Nanobody mutations at the interface with NAD(P)H-hydrate epimerase

Target, an opisthokont NAD(P)H-hydrate epimerase: MAAIRHLTSKLAQQIDEELMSASGSQFSLDQLMELAGLACAQTLATVYKNDKYPRVLVCCGPGNQGGDGLVAARHLRMFGYSPSVYMPKPGSKDIYKRLQHQCTVNDIPILNVQPDPIATLKSALDNTDVVLDAIFGFSFQPPIRSPFDAVLRLIKQSKKPVMSVDIPSGWDVEGGNVHDDAESGSKVGLEPDVLISLTAPKEGVRLFQGRHFLGGRFVPGALAERYQLNLPPYPGFDQIVELPRGGKL

Starting nanobody (VHH): EVQLLESGGGEVQPGGSLRLSCAASGFTVSGHYVSWYRQAPGKQREWVSTIEFDGRTDYAESVKGRFTISRDNAKNTLYLQMSSLRAEDTAVYYCAKKVVTRSSSDDDTTGNYWGQGTLVTVKP

Folding the sequences together gives this model.
């Protein structure tokens, strides 16, 4: 039985470029984001039942990772949850504006972060059952810029359950949660209870000890074979599959 | 090798127009995400416009309605038609083959291929 391949940042980038190129798989970013966000929502719903965890705070970064979060929020609303979106640095591209609009027409609040995004987050966390971390993915490069450094500290301090998308925010893509935070005296990254890896897991999550899922059921079989991804079969029609916890070799 | 060569910059009066060109080699503009960026003196390089491999276009709010990105696939060339130019549009304009991943953002230019730039000056 071949083990699932964990990706370097470079290999993850190559696969994404192939998925989204005319000579490759020809997926649009919208198509991949929709499937990724659906998988994120299914993972959250699998682990955190809505009768106990109805209020989900979706924390979105400024890029495509935040877009996955916006899609996930929409699907969670359709699943009967009460998501709210925290997005202190909204992206400017048309796709992000469309995704924000889709949240609005589905009665999902996008929290007003002015004049103080940190005060907004403190208040939002008090009314939250679980945090969906959609801030930084595998393209993350240190250092963490304001306000996200303070955002990560507050989420950790809140002790709320956390589910991370792709890579826990603040982790090194290949090395894990290794960056020190001089201000707090601990590691920079979040320590989520649940992780969903998208496409394939990255090297930095090889030893992740929480519940670990794979999503992004869009990888063509020939592509998976060429990159020797060794993806596990997805059950039936599911968009996710649970992976063995860390330490697998 | 990937190469990008910008041209068409120059001096123009406010309200005027310019068309920038970017000749590409080493890849096809029709098969990738290709973008224009600009950098004013003392400022960070900022995103201006992108055309996607499927032909969809997107623009920064500051240029929407005034700038049009296009490409000529037969010439493997990217264009930026600029109209209603303002003093704040003064910058070096760069053509880029953009790295787009499922987690990238517009501010993340890691791994982009860049041209040398062409200067656009809008006189006050």
């Amino acid at each position: 039985m071949a083990a699932i391949r964990h990706l370097t940042s470079k290999l993850a980038q190559q696969i994404d470029e192939e998925l989204m190129s005319a000579s490759g798989s020809q997926f649009s970013l919208d198509q991949l984001m929709e499937l990724a966000g659906l998988a994120c929502a299914q993972t959250l719903a699998t682990v955190y039942k809505n009768d106990k965890y109805p209020r989900v705070l979706v924390c979105c970064g400024p890029g495509n990772q935040g877009g996955d979060g916006l899609v996930a929020a929409r699907h969670l609303r359709m699943f009967g949850y009460s998501p709210s979106v925290y997005m202190p640095k909204p992206g400017s591209k048309d796709i992000y504006k469309r995704l924000q609009h889709q949240c609005t027409v589905n009665d999902i609040p996008i929290l007003n972060v002015q004049p103080d995004p940190i005060a907004t987050l403190k208040s939002a966390l008090d009314n939250t059952d679980v945090v969906l971390d959609a801030i930084f993915g595998f393209s993350f490069q240190p250092p963490i810029r304001s306000p996200f450094d303070a955002v990560l500290r507050l989420i950790k301090q809140s002790k709320k359950p956390v589910m991370s998308v792709d890579i826990p925010s603040g982790w090194d893509v290949e090395g894990g949660n290794v960056h020190d935070d001089a201000e707090s005296g601990s590691k920079v990254g979040l320590e989520p209870d649940v992780l969903i890896s998208l496409t394939a897991p990255k090297e930095g999550v090889r030893l992740f000890q929480g519940r670990h899922f794979l999503g992004g059921r869009f990888v063509p079989g020939a592509l998976a074979e060429r990159y020797q991804l060794n993806l596990p079969p997805y059950p039936g029609f599911d968009q996710i599959v649970e992976l063995p916890r860390g330490g697998k070799l | 090798e990937v190469q990008l060569l910008e041209s068409g910059g120059g001096e123009v009066q406010p309200g005027g127009s310019l068309r920038l060109s970017c000749a590409a080699s080493g890849f096809t503009v029709s098969g990738h995400y290709v973008s224009w960026y600009r950098q004013a003196p003392g400022k960070q390089r900022e995103w201006v416009s992108t055309i996607e491999f499927d032909g969809r276009t997107d623009y920064a709010e500051s240029v929407k309605g005034r700038f049009t990105i296009s490409r000529d696939n037969a010439k493997n060339t990217l264009y930026l038609q600029m109209s209603s130019l303002r003093a704040e549009d003064t910058a070096v304009y760069y053509c880029a083959k953009k790295v787009v991943t499922r987690s990238s953002s517009d501010d993340d230019t890691t791994g982009n291929y860049w041209g040398q730039g062409t200067l656009v000056t809008v006189k006050p």

The nanobody's CDR3 reaches into a site lined by target Q13, D16, L32, N64, L198 and the G137–S139 loop. CDR2 meets target M20–D30 and K93–D94, and CDR1 lies beside target S21 and A22. Numbering is sequential along each chain and follows no antibody scheme. All structures and outcomes here come from computation, not experiment. Each variant is compared with its parent, the best design so far.

V100S/S104H ranks far lower than the starting design. In the parent's CDR3, V100 grazes target D16, E17, M20 and N64, while the S104 backbone hydrogen-bonds to target N64. The variant cannot be placed reliably, so contacts do not show which mutation is responsible.

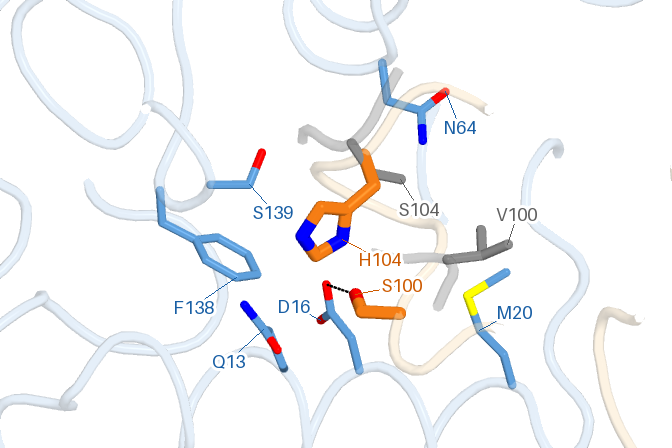
V100S/S104H, with old side chains in gray, new ones in orange, and target residues including D16, M20 and N64 in blue. In every panel, a dashed line is a polar contact in that particular model; the description keeps to bonds found in a majority of the models.

With Y33V/D108H, predicted affinity falls sharply. Binder Y33 brushes target M20 and L29, binder D108 brushes target S139, and neither replacement holds a steady contact. CDR2 also loses packing against target A22, Q26 and D94, so the harm may be indirect.

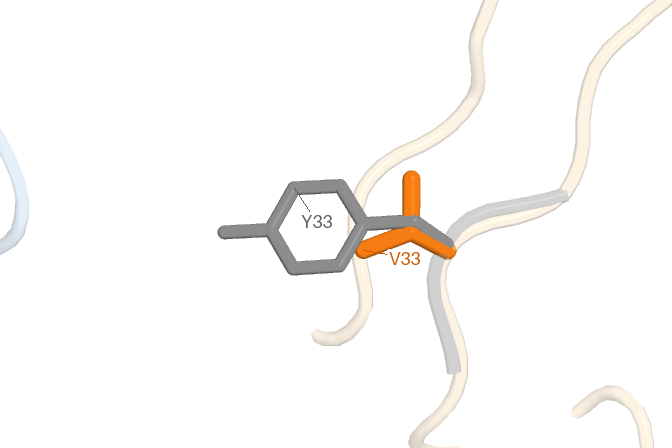
Y33V, with the old binder laid onto the new pose and no target residue close enough to draw.

R102N/S103T is predicted to destabilize the complex severely. The parent's R102 lies against target D16, L32, L198 and F218 and forms a salt bridge with D68, while binder S103 hydrogen-bonds to target F138 and S139. Asparagine lacks arginine's reach and charge, but the variant's pose is uncertain and this pair cannot separate the two effects.

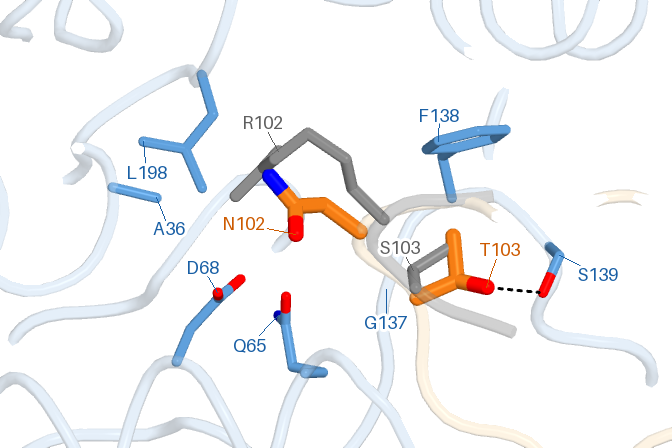
R102N/S103T with target D68, F138, S139 and L198.

S104R leaves predicted affinity about level. Binder residue 104 keeps its backbone-to-backbone hydrogen bond with target N64, and the arginine side chain finds no partner. A contact made through the main chain plausibly tolerates a long, flexible substituent. The mutation is not kept.

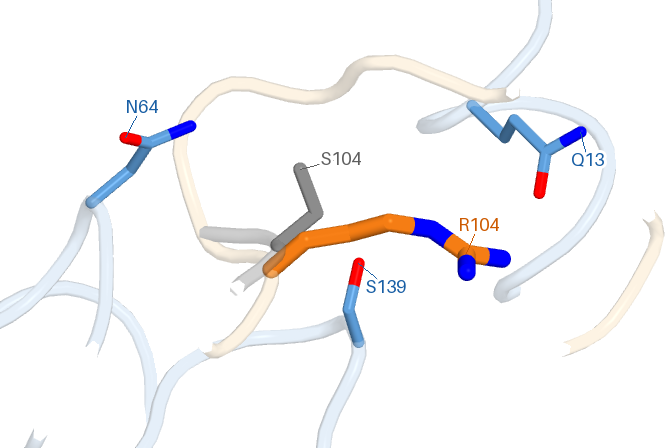
S104R with target Q13, N64 and S139.

F53Y ranks about the same as the parent. This CDR2 ring already rests on target M20, A22 and Q26. Tyrosine adds packing with target S21 and hydrogen bonds to the Q26 and F27 backbone, which may only repay the cost of taking its hydroxyl out of water. Phenylalanine stays.

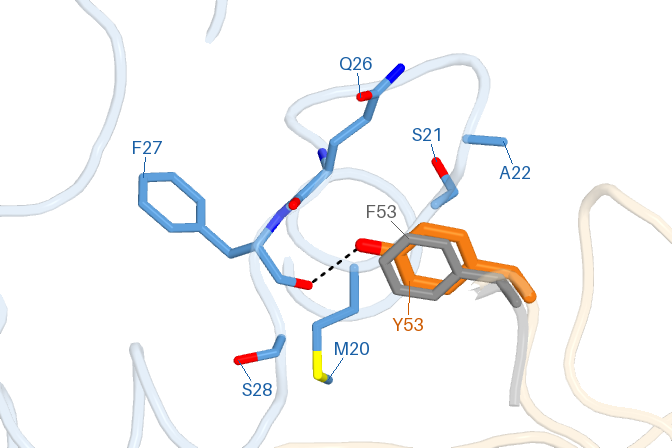
F53Y with target M20, S21, A22, Q26 and F27.

D54A makes no appreciable difference to the modelled interaction. Neither residue at this CDR2 position touches the target steadily, so there appears to be little to lose or gain. The parent is unchanged.

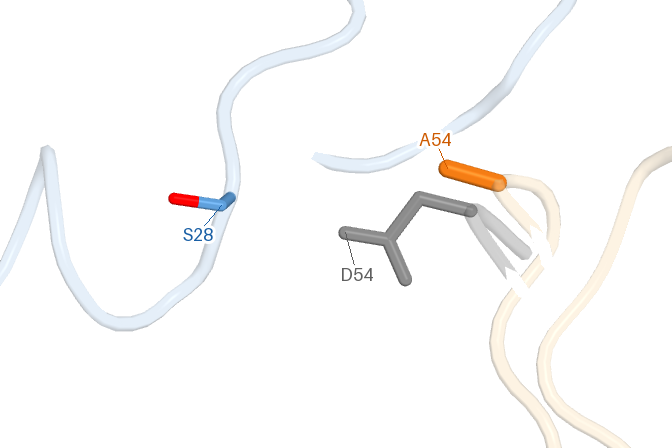
D54A with target S28.

D54R/V100M is inferior by the score. Binder R54 only skims target Q26–S28, while binder M100 settles against target M20, which the valine merely grazed. Binder S104 also gains a hydrogen bond to target N64. These added contacts do not explain the decline.

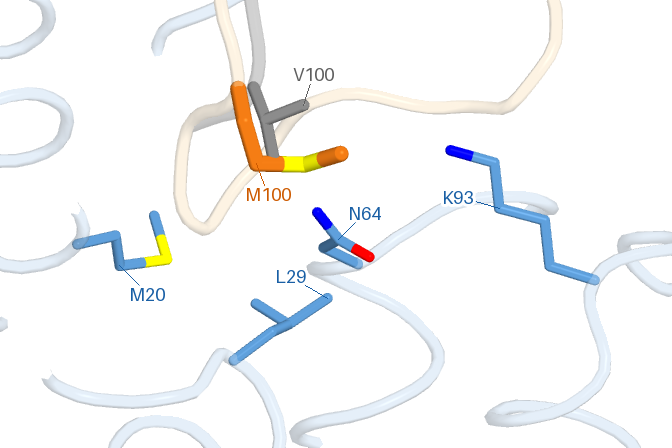
V100M with target M20, L29, N64 and K93.

Y33A/D58T makes the modelled interaction much weaker, and no dependable pose emerges. The parent's D58, in CDR2, sits against target K93 and D94 and hydrogen-bonds to the D94 backbone. Threonine may be too short for that, or removing the binder's Y33 ring may unsettle the loops.

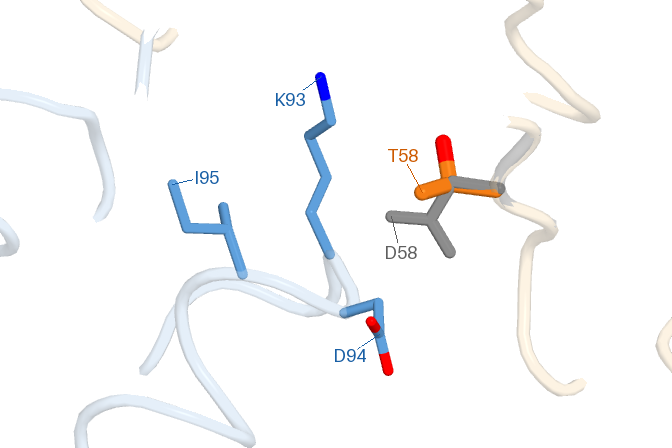
D58T, with the variant laid onto the earlier design's pose, beside target K93, D94 and I95.

With G31D, predicted affinity rises. The CDR1 glycine hardly reaches target S21 and A22, whereas aspartate rests against target S23 and hydrogen-bonds to its side chain and to the A22 and S23 backbone. A carboxylate is a good acceptor for a loop's exposed amides and hydroxyl, which probably explains the gain. This variant becomes the parent.

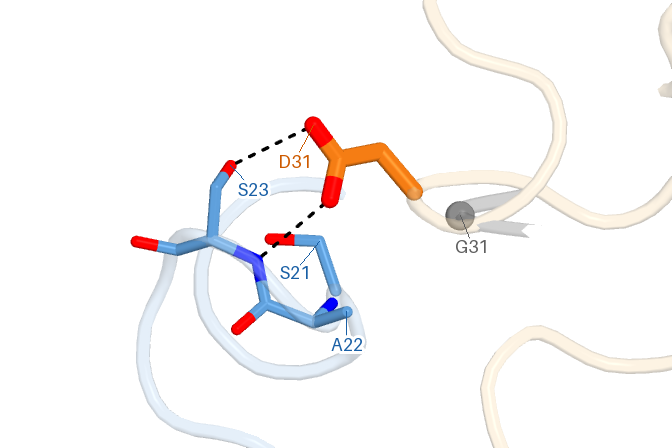
G31D with target S21, A22 and S23.

F53N ranks lower than the G31D parent. There, binder F53 spreads across target M20, S21, A22, Q26 and F27; asparagine reaches only M20, adding a hydrogen bond to its backbone. That bond seems a poor exchange for the broad face that phenylalanine and tyrosine both offer.

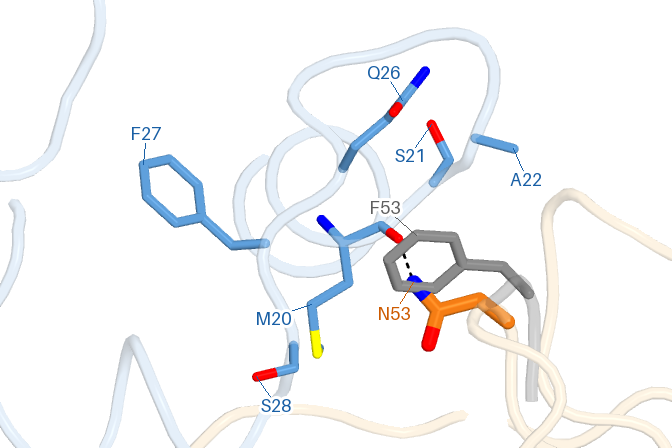
F53N with target M20, S21, A22, Q26 and F27.

S104N/D106N is predicted to stabilize the complex. Binder N104 keeps the main-chain pairing with target N64 and recovers a further backbone hydrogen bond to it, lost when G31D came in. Binder N106 still leans on target K93 but gives up the aspartate's hydrogen bonds to target S92. The contacts are mixed and neither mutation can be credited alone; both join G31D in the parent.

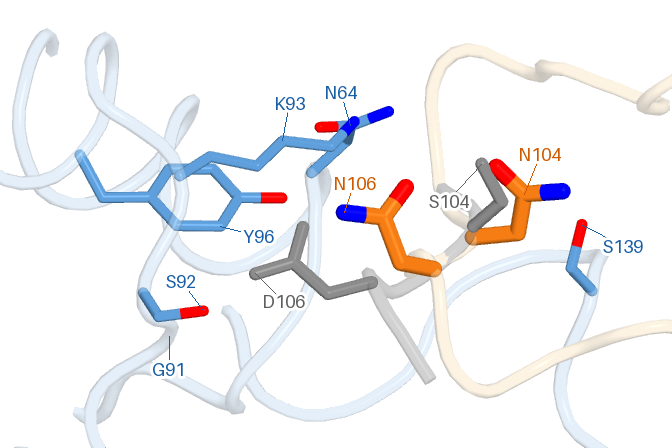
S104N/D106N with target N64, S92, K93 and S139.

Y33E/S103E is far inferior by the score and has no trustworthy pose. The parent's S103 fits against target G137 and F138 and hydrogen-bonds to S139. Glutamate would bring bulk and charge into that space, though the loss of binder Y33 may also contribute.

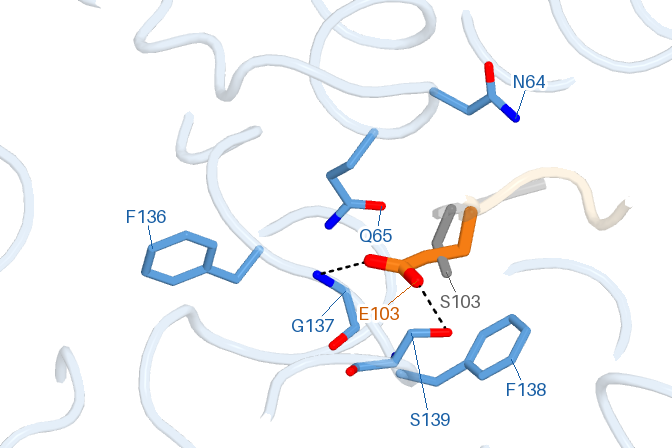
S103E with target N64, G137, F138 and S139.

For D31R/D58N, predicted affinity falls steeply. Binder R31 rests on target A22 without any of the aspartate's hydrogen bonds, as might be expected when a donor replaces an acceptor. Binder N58 loses target K93 and keeps only a glancing contact with D94. Either loss could matter.

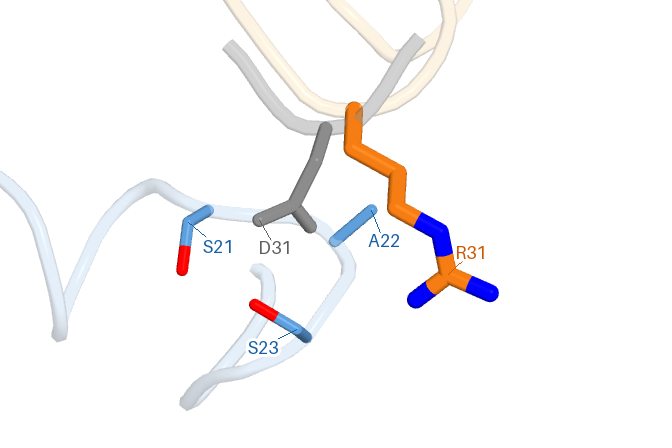
D31R with target S21, A22 and S23.

S103L ranks far lower. Leucine contacts target F138 and D166 but loses the serine's hydrogen bonds to S139. Nearby, binder T101 loses its own bond to target S139, and binder N104 its main-chain pairing with target N64. The larger, nonpolar side chain appears to displace this stretch of CDR3.

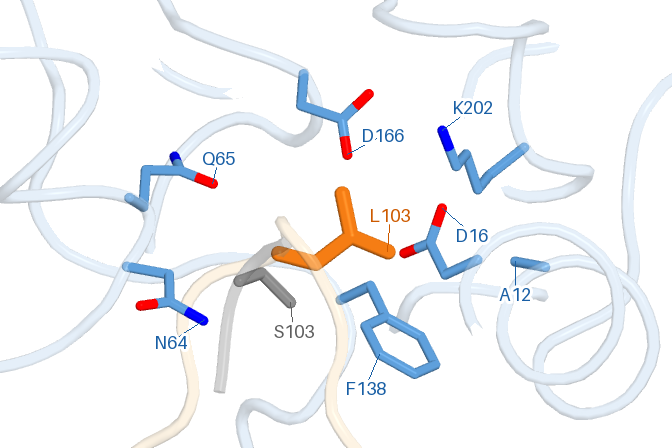
S103L with target N64, F138 and D166.

With N104W, the modelled interaction gets much weaker. Tryptophan only brushes target G63–Q65 and S139, and the backbone bonds to N64 disappear. Binder T101 and S103 also lose hydrogen bonds to target S139. Since arginine is tolerated here, a rigid ring is a likelier problem than length, which would also fit the earlier variant containing S104H.

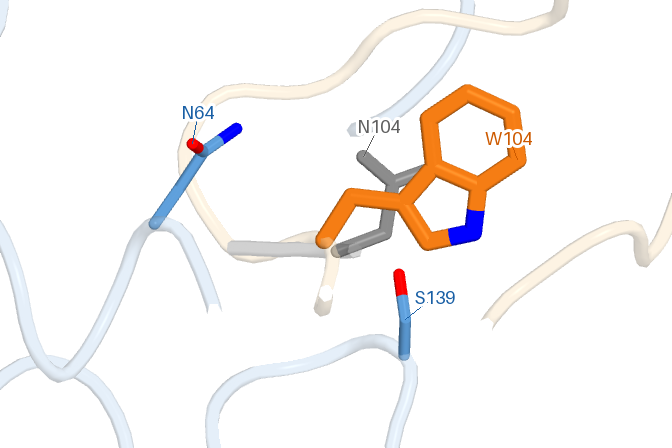
N104W with target N64 and S139.

R102N alone is predicted to destabilize the complex greatly. Asparagine retains the backbone hydrogen bond to target D16 and contact with L32, but loses arginine's packing against D16 and L198. Binder T101 and S103 lose their bonds to target S139 too, suggesting that the long side chain anchors the loop.

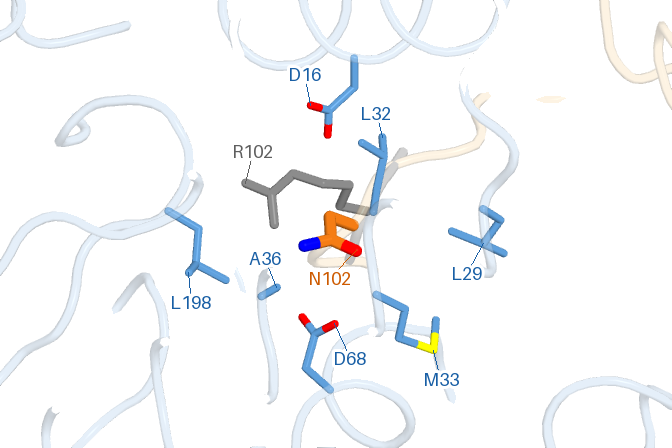
R102N with target D16, L32, D68 and L198.

S103T alone ranks about level with the parent and is not kept. Threonine preserves the hydroxyl and the hydrogen bonds to target S139, and adds contact with target Q65. This points to R102N as the main liability in R102N/S103T, although that pair has a different parent.

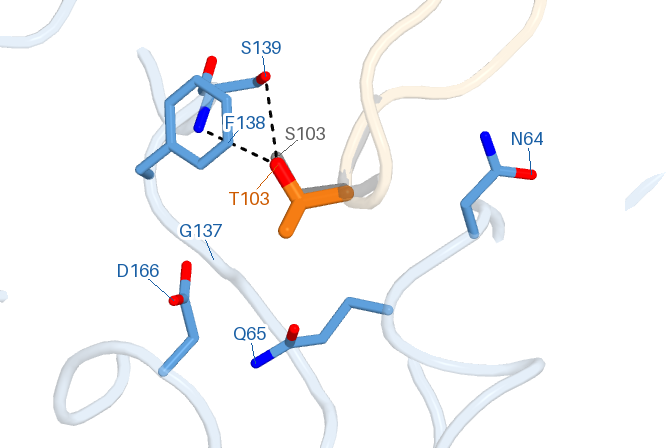
S103T with target Q65, G137, F138 and S139.

The best design overall is G31D/S104N/D106N, which ranks far higher than the start and has a confidently predicted interface: EVQLLESGGGEVQPGGSLRLSCAASGFTVSDHYVSWYRQAPGKQREWVSTIEFDGRTDYAESVKGRFTISRDNAKNTLYLQMSSLRAEDTAVYYCAKKVVTRSNSNDDTTGNYWGQGTLVTVKP

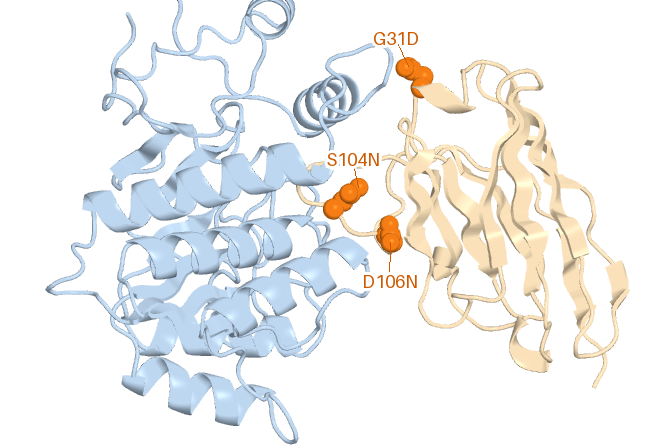
The final complex, with the target in pale blue, the binder in pale orange, and side chains that differ from the start as orange spheres.

The predictions favor a binder whose CDR3 residues 101–104 stay seated among target D16, N64 and the G137–S139 loop. That means the long arginine at binder position 102, reaching target L32 and L198, and a small hydroxyl side chain, serine or threonine, at 103. Binder position 104 suits a polar, nonaromatic residue that leaves its backbone paired with target N64, and asparagine there ranks best in combination with binder N106.

Outside CDR3, they favor aspartate at binder position 31 to accept hydrogen bonds from target A22 and S23, and an aromatic ring at binder position 53 to cover target M20, A22 and Q26. Binder Y33, D58 and V100 are prudent to keep, though the evidence comes only from paired mutations, while D54 tolerates alanine. The changes to avoid are shortening binder residue 102, putting leucine or probably glutamate at 103, placing a bulky ring at 104, and removing the ring at 53.